The target is the YopX protein domain-containing protein from Listeria.

Target sequence: MIRINDLWNREELLIKNGIHFSDGSGVEVEISYYPVPDIKKGHYFSFLDVYKEDQENMTKIDVFKEIKLSNGFYCCVGEGSYGSEGFVAYLDERKNLLWVLYSETSNPFVNIMEECEGIVVAESSANFKIRLDVNKPTSLILK

Starting binder sequence: MRRARRRRPRSSKEILARAEELIREMGDEEAERFREMLEAAKDVYNVRLGMAWDPEFAELFTEEDEERFRGVLRRLNIMLLVIERRAEERRAQ

Predicted structure:
Amino acid sequence: MIRINDLWNREELLIKNGIHFSDGSGVEVEISYYPVPDIKKGHYFSFLDVYKEDQENMTKIDVFKEIKLSNGFYCCVGEGSYGSEGFVAYLDERKNLLWVLYSETSNPFVNIMEECEGIVVAESSANFKIRLDVNKPTSLILK
Amino acid sequence: MRRARRRRPRSSKEILARAEELIREMGDEEAERFREMLEAAKDVYNVRLGMAWDPEFAELFTEEDEERFRGVLRRLNIMLLVIERRAEERRAQ
Repeated sequence: MIRINDLWNREELLIKNGIHFSDGSGVEVEISYYPVPDIKKGHYFSFLDVYKEDQENMTKIDVFKEIKLSNGFYCCVGEGSYGSEGFVAYLDERKNLLWVLYSETSNPFVNIMEECEGIVVAESSANFKIRLDVNKPTSLILK
Repeated sequence: MRRARRRRPRSSKEILARAEELIREMGDEEAERFREMLEAAKDVYNVRLGMAWDPEFAELFTEEDEERFRGVLRRLNIMLLVIERRAEERRAQ
């Protein structure tokens, strides 16, 4: 059975707006920046259900920046291959994917920093920032 | 929202390699002028794409327009990334 980590290891993500967790659960998140930045959270979803619905609806990703966090884990940011896409990923000490925020509409995330222990701020090329708690990414907000 | 048909995207490796070749030969003033031009273009295309997704303005744009805007933005962002990496390398020396 395919899992999100299998896609991640192939440098791929499902084109589904939201936070994808390594356990196969997900939370819909819509990010827009016009006319002003906005984040809307939606329903839970299942990775397997989304994958079965359209196994070809995937994007190739490129990592633009990776940082090592104070807890020894990693965050990285980047884009997809169709344009206007962005992601923020949280990886364990061995760089296994724990969760990834993916958006078709955020534009690429091009920078990331650890603001304080467990809190990261990612910057979109569309000139807005998001703040995430790596232990509860569903609490993400605009900064 | 996914559209029914998408063109196969060009490899990021090819775009990066071309951007690195172009930018490598620039002097610092030339690279900064190019960065400013790319930032201005990026801002224009960000607005165009945002309007294409906005129900209030979407009827002014076709699906082909949207695909073109996304493709241009991808290239602009890659070139800006290359310029930023060059600047970081020069500051570290």

None of these binders was made or assayed; all structures and binding effects are computed predictions.

The p.Ile15Leu variant, set against the starting design, was predicted to be a stronger binder and became the working design. Position 15 lay in the binder's first helix, where neither side chain made lasting contact with the target. Elsewhere, the backbone of binder Ser12 gained a hydrogen bond to target Asp62, and binder Ile78 settled against target Phe64. Leucine suits a helix better than β-branched isoleucine does, so the benefit may have been indirect.

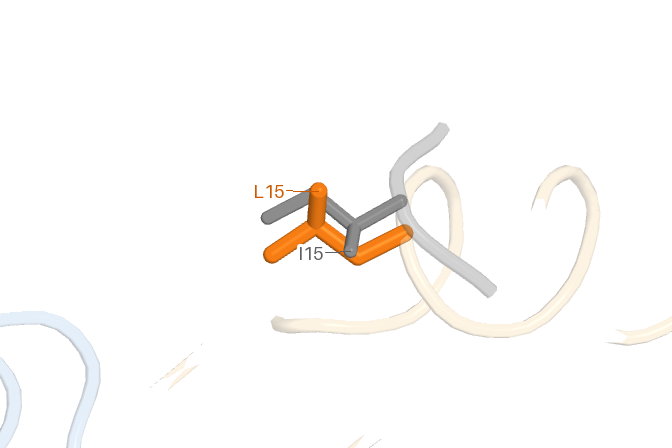
Close-up of p.Ile15Leu, with the old side chain in gray and the new one in orange; target residues, blue in these views, are too distant to appear here. These views use one predicted model apiece and draw its polar contacts as dashes; only those that persist from model to model count as bonds in the text.

The complex bearing p.Lys13Glu was predicted to be about as tight as that of the working design, and the mutation was not kept. Lys13, in the first helix, had formed salt bridges with target Glu11 and Asp62, whereas glutamate found no stable partner. Other contacts were reshuffled, with both gains and losses. Since even a charge reversal was tolerated, these salt bridges probably contributed little, as is common for exposed ion pairs.

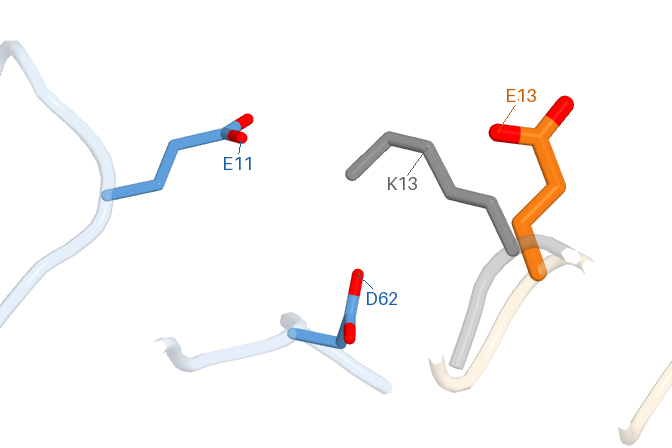
Close-up of p.Lys13Glu with target Glu11 and Asp62.

The p.Pro9Val variant was predicted to bind less avidly than the working design and was set aside. Pro9, in the loop before the first helix, had rested against target Tyr82, but valine made no persistent contact. Binder Arg70 also lost its hydrogen bond to the backbone of target Gly83, and binder Lys42 and Ile78 lost packing. Proline both stiffens a loop and sits well against an aromatic ring, and either property may have mattered here.

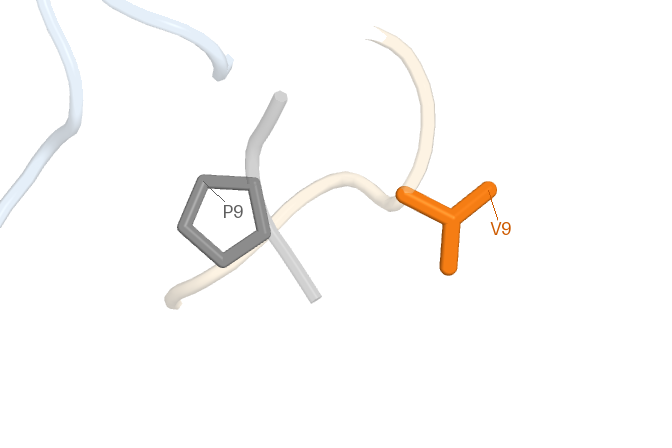
Close-up of p.Pro9Val, with the old binder laid onto the new pose and no target residue near enough to draw.

Engineered into the working design, p.Lys42Thr + p.Arg70Pro greatly loosened predicted binding and was discarded. Lys42, in the second helix, had hydrogen-bonded to the backbone of target Ser125. Arg70, in the third, had lain along target Tyr82, Gly83 and Ser84, hydrogen-bonding to that loop. The variant could not be placed on the target with any confidence. Threonine has little of lysine's reach, and proline disrupts helices while donating no hydrogen bonds, but the two effects could not be separated.

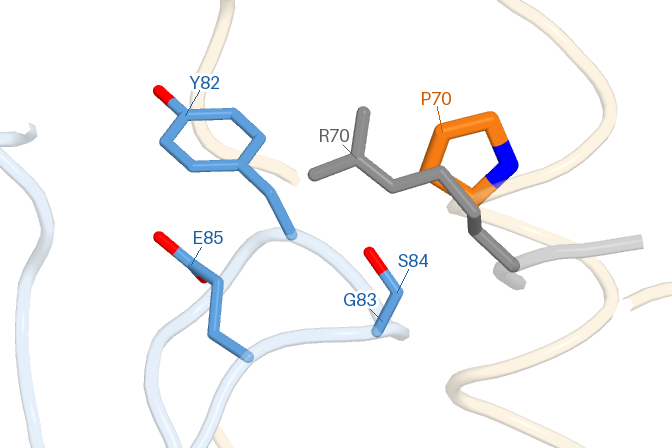
Close-up of p.Arg70Pro with target Tyr82, Gly83, Ser84 and Glu85.

For p.Met51Lys, the prediction was enhanced binding, and this variant became the working design. Methionine at this second-helix position had leaned against target Tyr34, and lysine did the same. Lysine can lay its hydrocarbon stem on an aromatic ring while keeping its charge in water, which may suit a partly exposed site. The unchanged contacts did not themselves explain the gain.

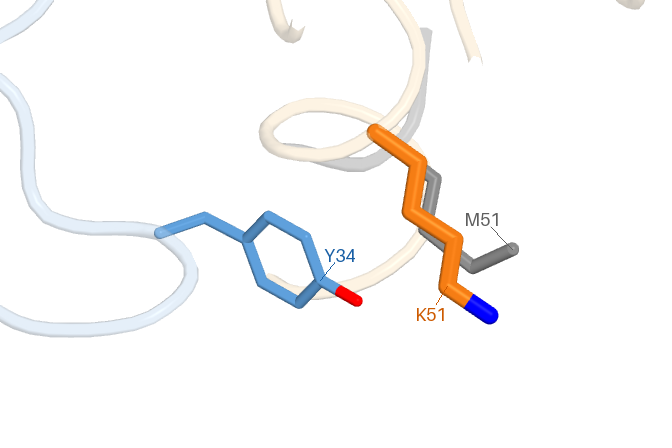
Close-up of p.Met51Lys with target Tyr34.

The p.Arg10His variant, compared with the working design, was computed to be an equivalent binder and was not retained. In the binder's N-terminal loop, Arg10 had only grazed target Ser81, and histidine just brushed target Lys60 and Ser81. A salt bridge between binder Arg3 and target Glu104 also disappeared. Neither that bridge nor the arginine at position 10 appeared to bear much load.

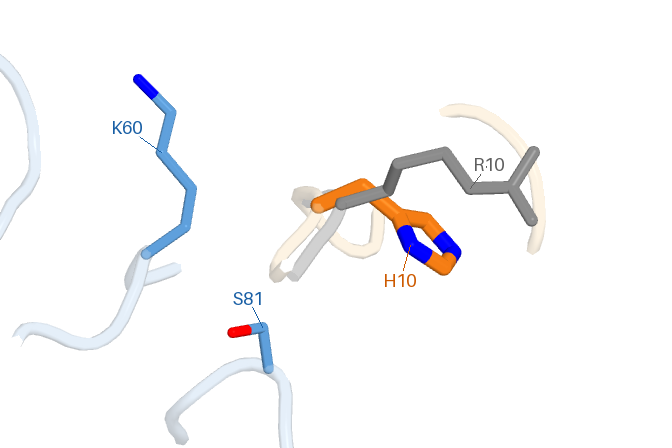
Close-up of p.Arg10His with target Lys60 and Ser81.

With p.Arg85His, the modelled complex was essentially no tighter or looser, so the working design stood. Arg85, late in the third helix, had donated a hydrogen bond to the backbone of target Phe64, which the shorter histidine only skimmed. A hydrogen bond at the rim of an interface competes with water, which may be why this one was dispensable.

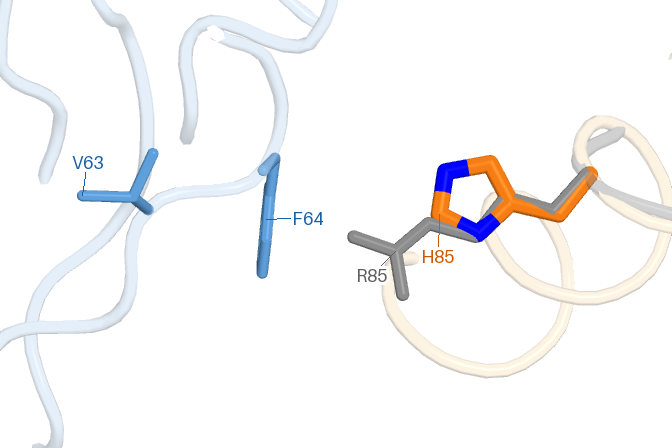
Close-up of p.Arg85His with target Val63 and Phe64.

The p.Arg74Gly variant was expected to bind far less avidly than the working design and was dropped. From the third helix, Arg74 had formed a salt bridge with target Glu79, hydrogen-bonded to the backbone of target Ser81, and lain against target Ser81 and Gly83. Glycine retained only a faint contact with Gly83. Binder Arg70 also lost its packing against Gly83, and binder Arg85 its bond to target Phe64. Removing the side chain thus took away charge pairing, hydrogen bonding and surface contact together, and glycine may also have destabilized the helix.

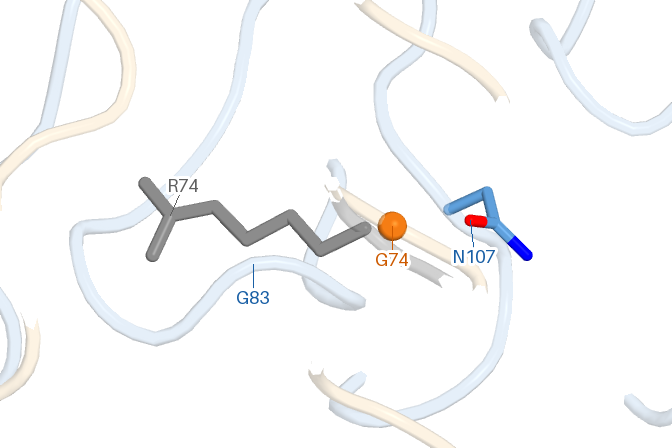
Close-up of p.Arg74Gly with target Gly83 and Asn107, the old binder laid onto the new pose.

Introducing p.Lys13Asn + p.Arg70Leu sharply loosened predicted binding, and neither mutation was kept. Asn13 lacked the lysine's salt bridges to target Glu11 and Asp62. Leu70 lay against target Ser84 but gave up the arginine's hydrogen bonds to Gly83 and Ser84 and its packing with Tyr82 and Gly83. The binder shifted on the target, and its Pro9 left target Tyr82. Because position 13 had already tolerated glutamate, position 70 was the likelier cause, although this pair did not isolate it.

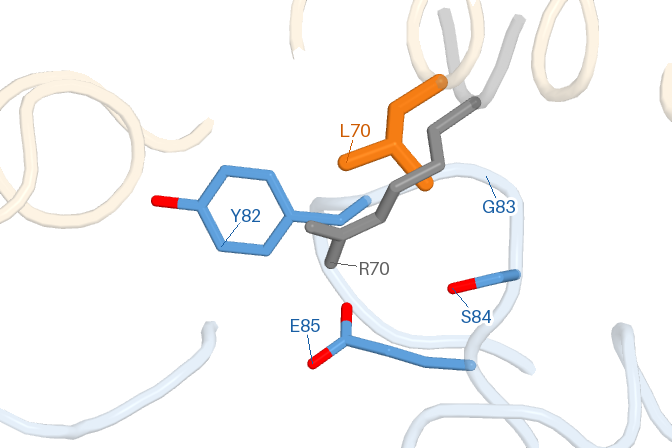
Close-up of p.Arg70Leu with target Tyr82, Gly83, Ser84 and Glu85.

The prediction for p.Leu81Gln was little effect on binding, and the working design kept its leucine. Both side chains reached from the third helix to rest against target Phe64, suggesting that this contact did not require a strictly hydrophobic residue. Binder Asn46 gained a hydrogen bond to the backbone of target Ser125, while binder Arg74 lost its salt bridge to target Glu79. Those changes may have offset each other, or that bridge may be only part of what Arg74 provides.

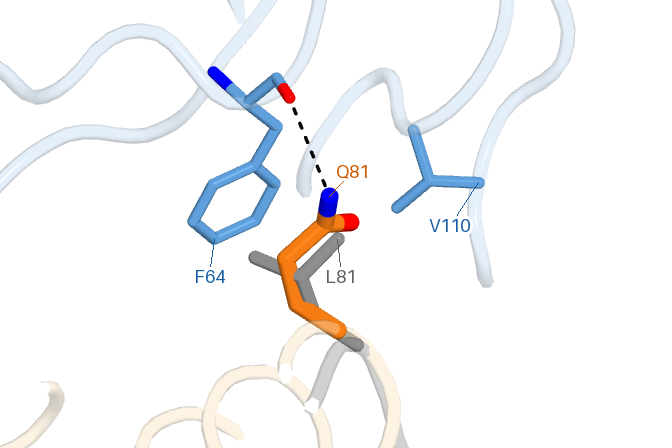
Close-up of p.Leu81Gln with target Phe64 and Val110.

The p.Gly50Ala + p.Glu89Arg variant was a stronger predicted binder than the working design and replaced it. In the second helix, Gly50 had scarcely reached target Tyr33 and Tyr34, whereas the alanine methyl group sat against Tyr34. Binder Leu73 also gained contact with target Ser84. Position 89, near the end of the third helix, had no sustained target contact as either residue. Alanine plausibly filled a small gap and steadied its helix, but arginine might have helped through overall charge, so neither mutation could be credited alone.

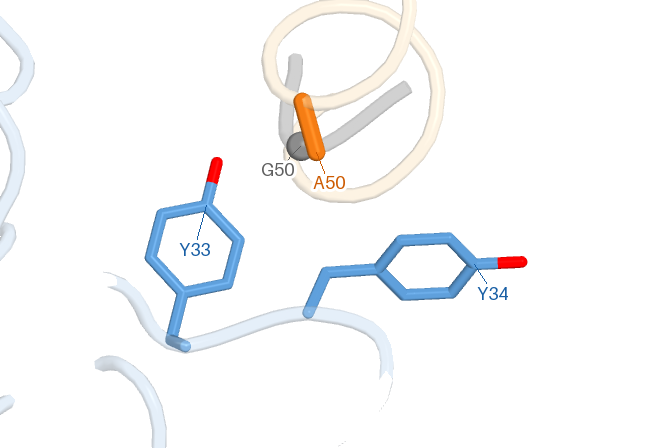
Close-up of p.Gly50Ala with target Tyr33 and Tyr34.

The complex bearing p.Asn46Arg was predicted to be far looser than that of the working design, and the mutation was rejected. Asn46, in the second helix, had nestled against target Tyr33, bonding to it through the backbone and forming side-chain hydrogen bonds to target Tyr33 and Asn107. With arginine, no reliable binding arrangement emerged. A compact amide can both donate and accept hydrogen bonds, and the much longer, charged arginine probably could not fit the same space.

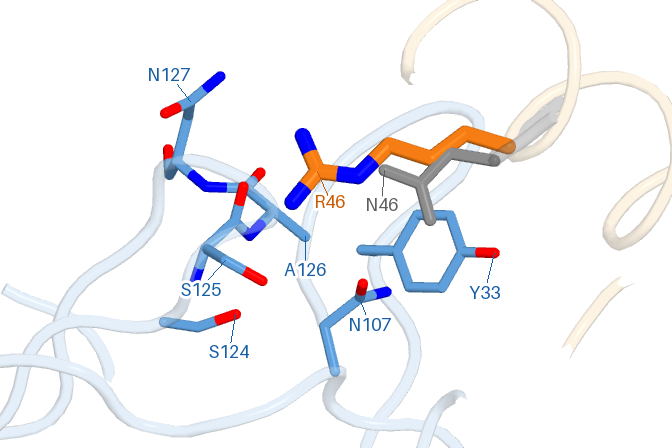
Close-up of p.Asn46Arg with target Tyr33, Asn107 and Ser124 through Asn127, the variant laid onto the earlier design's pose.

The p.Arg74Tyr variant was predicted to bind much less avidly than the working design and was not adopted. Tyrosine still covered target Glu79, Ser81 and Gly83, but formed neither the salt bridge to Glu79 nor the hydrogen bond to the Ser81 backbone. Binder Ser12 also lost packing and a backbone hydrogen bond with target Asp62, and binder Asn46 lost a bond to target Tyr33, though binder Lys42 gained packing with target Ser125. Taken with the glycine result, this suggested that the site needed arginine's polar head and that bulk could not substitute.

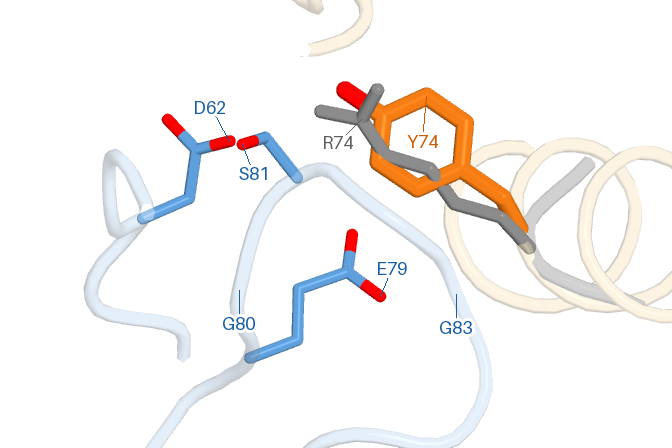
Close-up of p.Arg74Tyr with target Asp62, Glu79, Gly80, Ser81 and Gly83.

Built into the working design, p.Lys13Gln + p.Arg70Leu greatly weakened modelled binding and was abandoned. By this stage Lys13 made only glancing contact with target Asp62, as did glutamine. Leu70 lost the arginine's hydrogen bonds and merely grazed target Tyr82, Gly83 and Ser84. The binder again moved, and its Trp53 came away from target Tyr33 and Ser84. With so little altered at position 13, the evidence again pointed toward position 70.

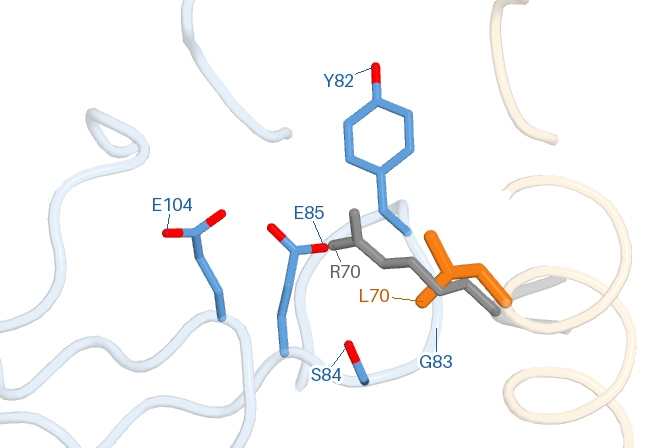
Close-up of p.Arg70Leu with target Tyr82, Gly83, Ser84, Glu85 and Glu104.

For p.Lys42Leu, the prediction was much reduced binding, so lysine stayed. Leucine could not reproduce the hydrogen bond to the backbone of target Ser125 and only brushed target Tyr33. The binder was displaced: its Ser12 exchanged hydrogen bonds with target Asp62 for one with Glu79, its Pro9 left target Ser81, and its Arg8 met target Gly80 and Ser81. The new contacts evidently did not compensate, suggesting that the lysine's amino group helped hold the binder in register.

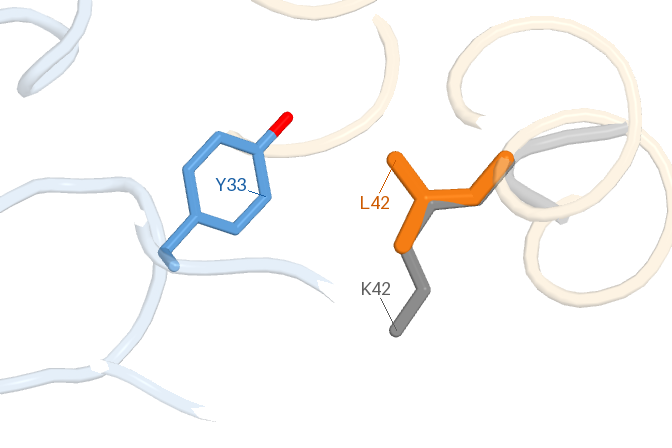
Close-up of p.Lys42Leu with target Tyr33, the old binder laid onto the new pose.

The p.Arg5Phe variant, set against the working design, was predicted to be an equivalent binder and was not carried forward. Neither residue at this position in the N-terminal loop engaged the target consistently. A large change in chemistry probably mattered little because the side chain had no settled partner.

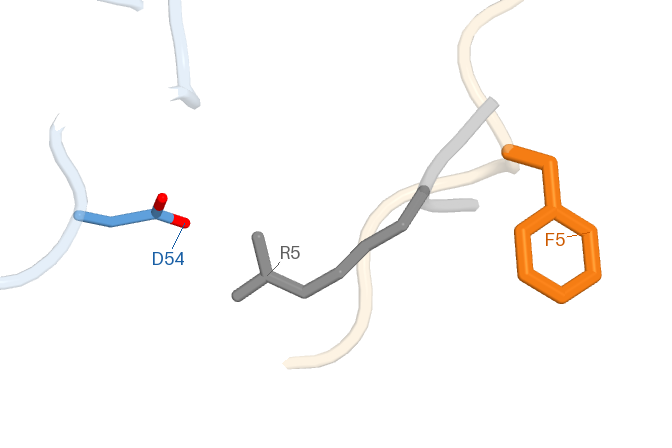
Close-up of p.Arg5Phe with target Asp54.

The complex bearing p.Arg70Asn was expected to be far looser than that of the working design, which was retained. Asparagine still contacted target Tyr82 and hydrogen-bonded to both the side chain and backbone of Ser84, but lost the packing and backbone hydrogen bond at Gly83. Binder Arg74 lost packing with target Glu79. New contacts from binder Lys13 to target Glu11 and binder Leu73 to target Gly83 did not make up the difference. This single mutation showed that position 70 mattered in its own right, and suggested that polarity without arginine's reach and charge was insufficient.

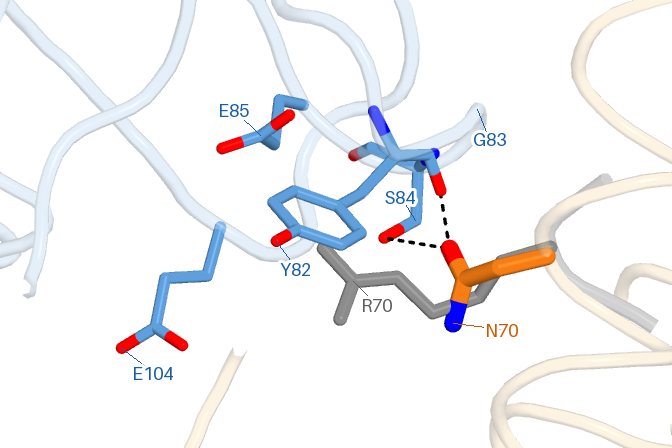
Close-up of p.Arg70Asn with target Tyr82, Gly83, Ser84, Glu85 and Glu104.

The best design overall carried p.Ile15Leu + p.Gly50Ala + p.Met51Lys + p.Glu89Arg. It was predicted to bind far better than the starting design, with a confidently modelled interface.

Final binder sequence: MRRARRRRPRSSKELLARAEELIREMGDEEAERFREMLEAAKDVYNVRLAKAWDPEFAELFTEEDEERFRGVLRRLNIMLLVIERRAERRRAQ

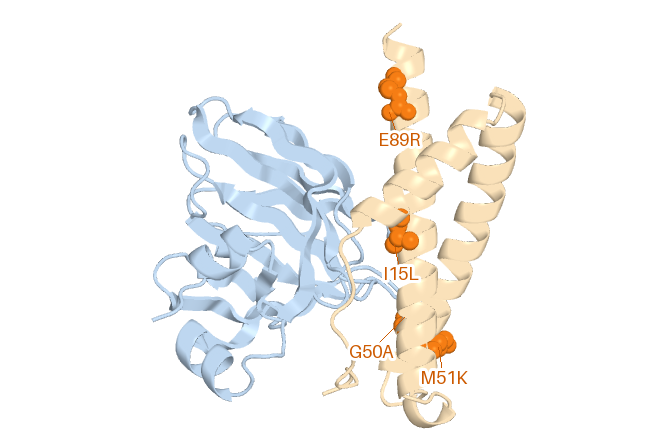
The whole final complex, with the target in pale blue, the binder in pale orange and the side chains that differ from the start as orange spheres.

For this target, the predictions favored a binder anchored by polar side chains of the right reach, with several bonds directed at the backbone of target loops. They favored arginines at binder positions 70 and 74 to grip the target from Glu79 to Ser84, lysine at 42 to reach target Ser125, and a compact asparagine at 46 between target Tyr33 and Asn107. Around these anchors, they supported proline at 9 against target Tyr82, leucine at 15, lysine at 51, and alanine at 50 beside target Tyr34, the last assessed only together with arginine at 89. Binder Ser12, Trp53 and Asn77 also contributed contacts but were never varied.

Binder positions 5, 10, 13, 81 and 85 each tolerated a substitution without predicted gain. The predictions argued against replacing the proline at 9, enlarging the asparagine at 46, shortening either anchoring arginine, or trading the charged groups at 42, 70 and 74 for hydrophobic or aromatic bulk.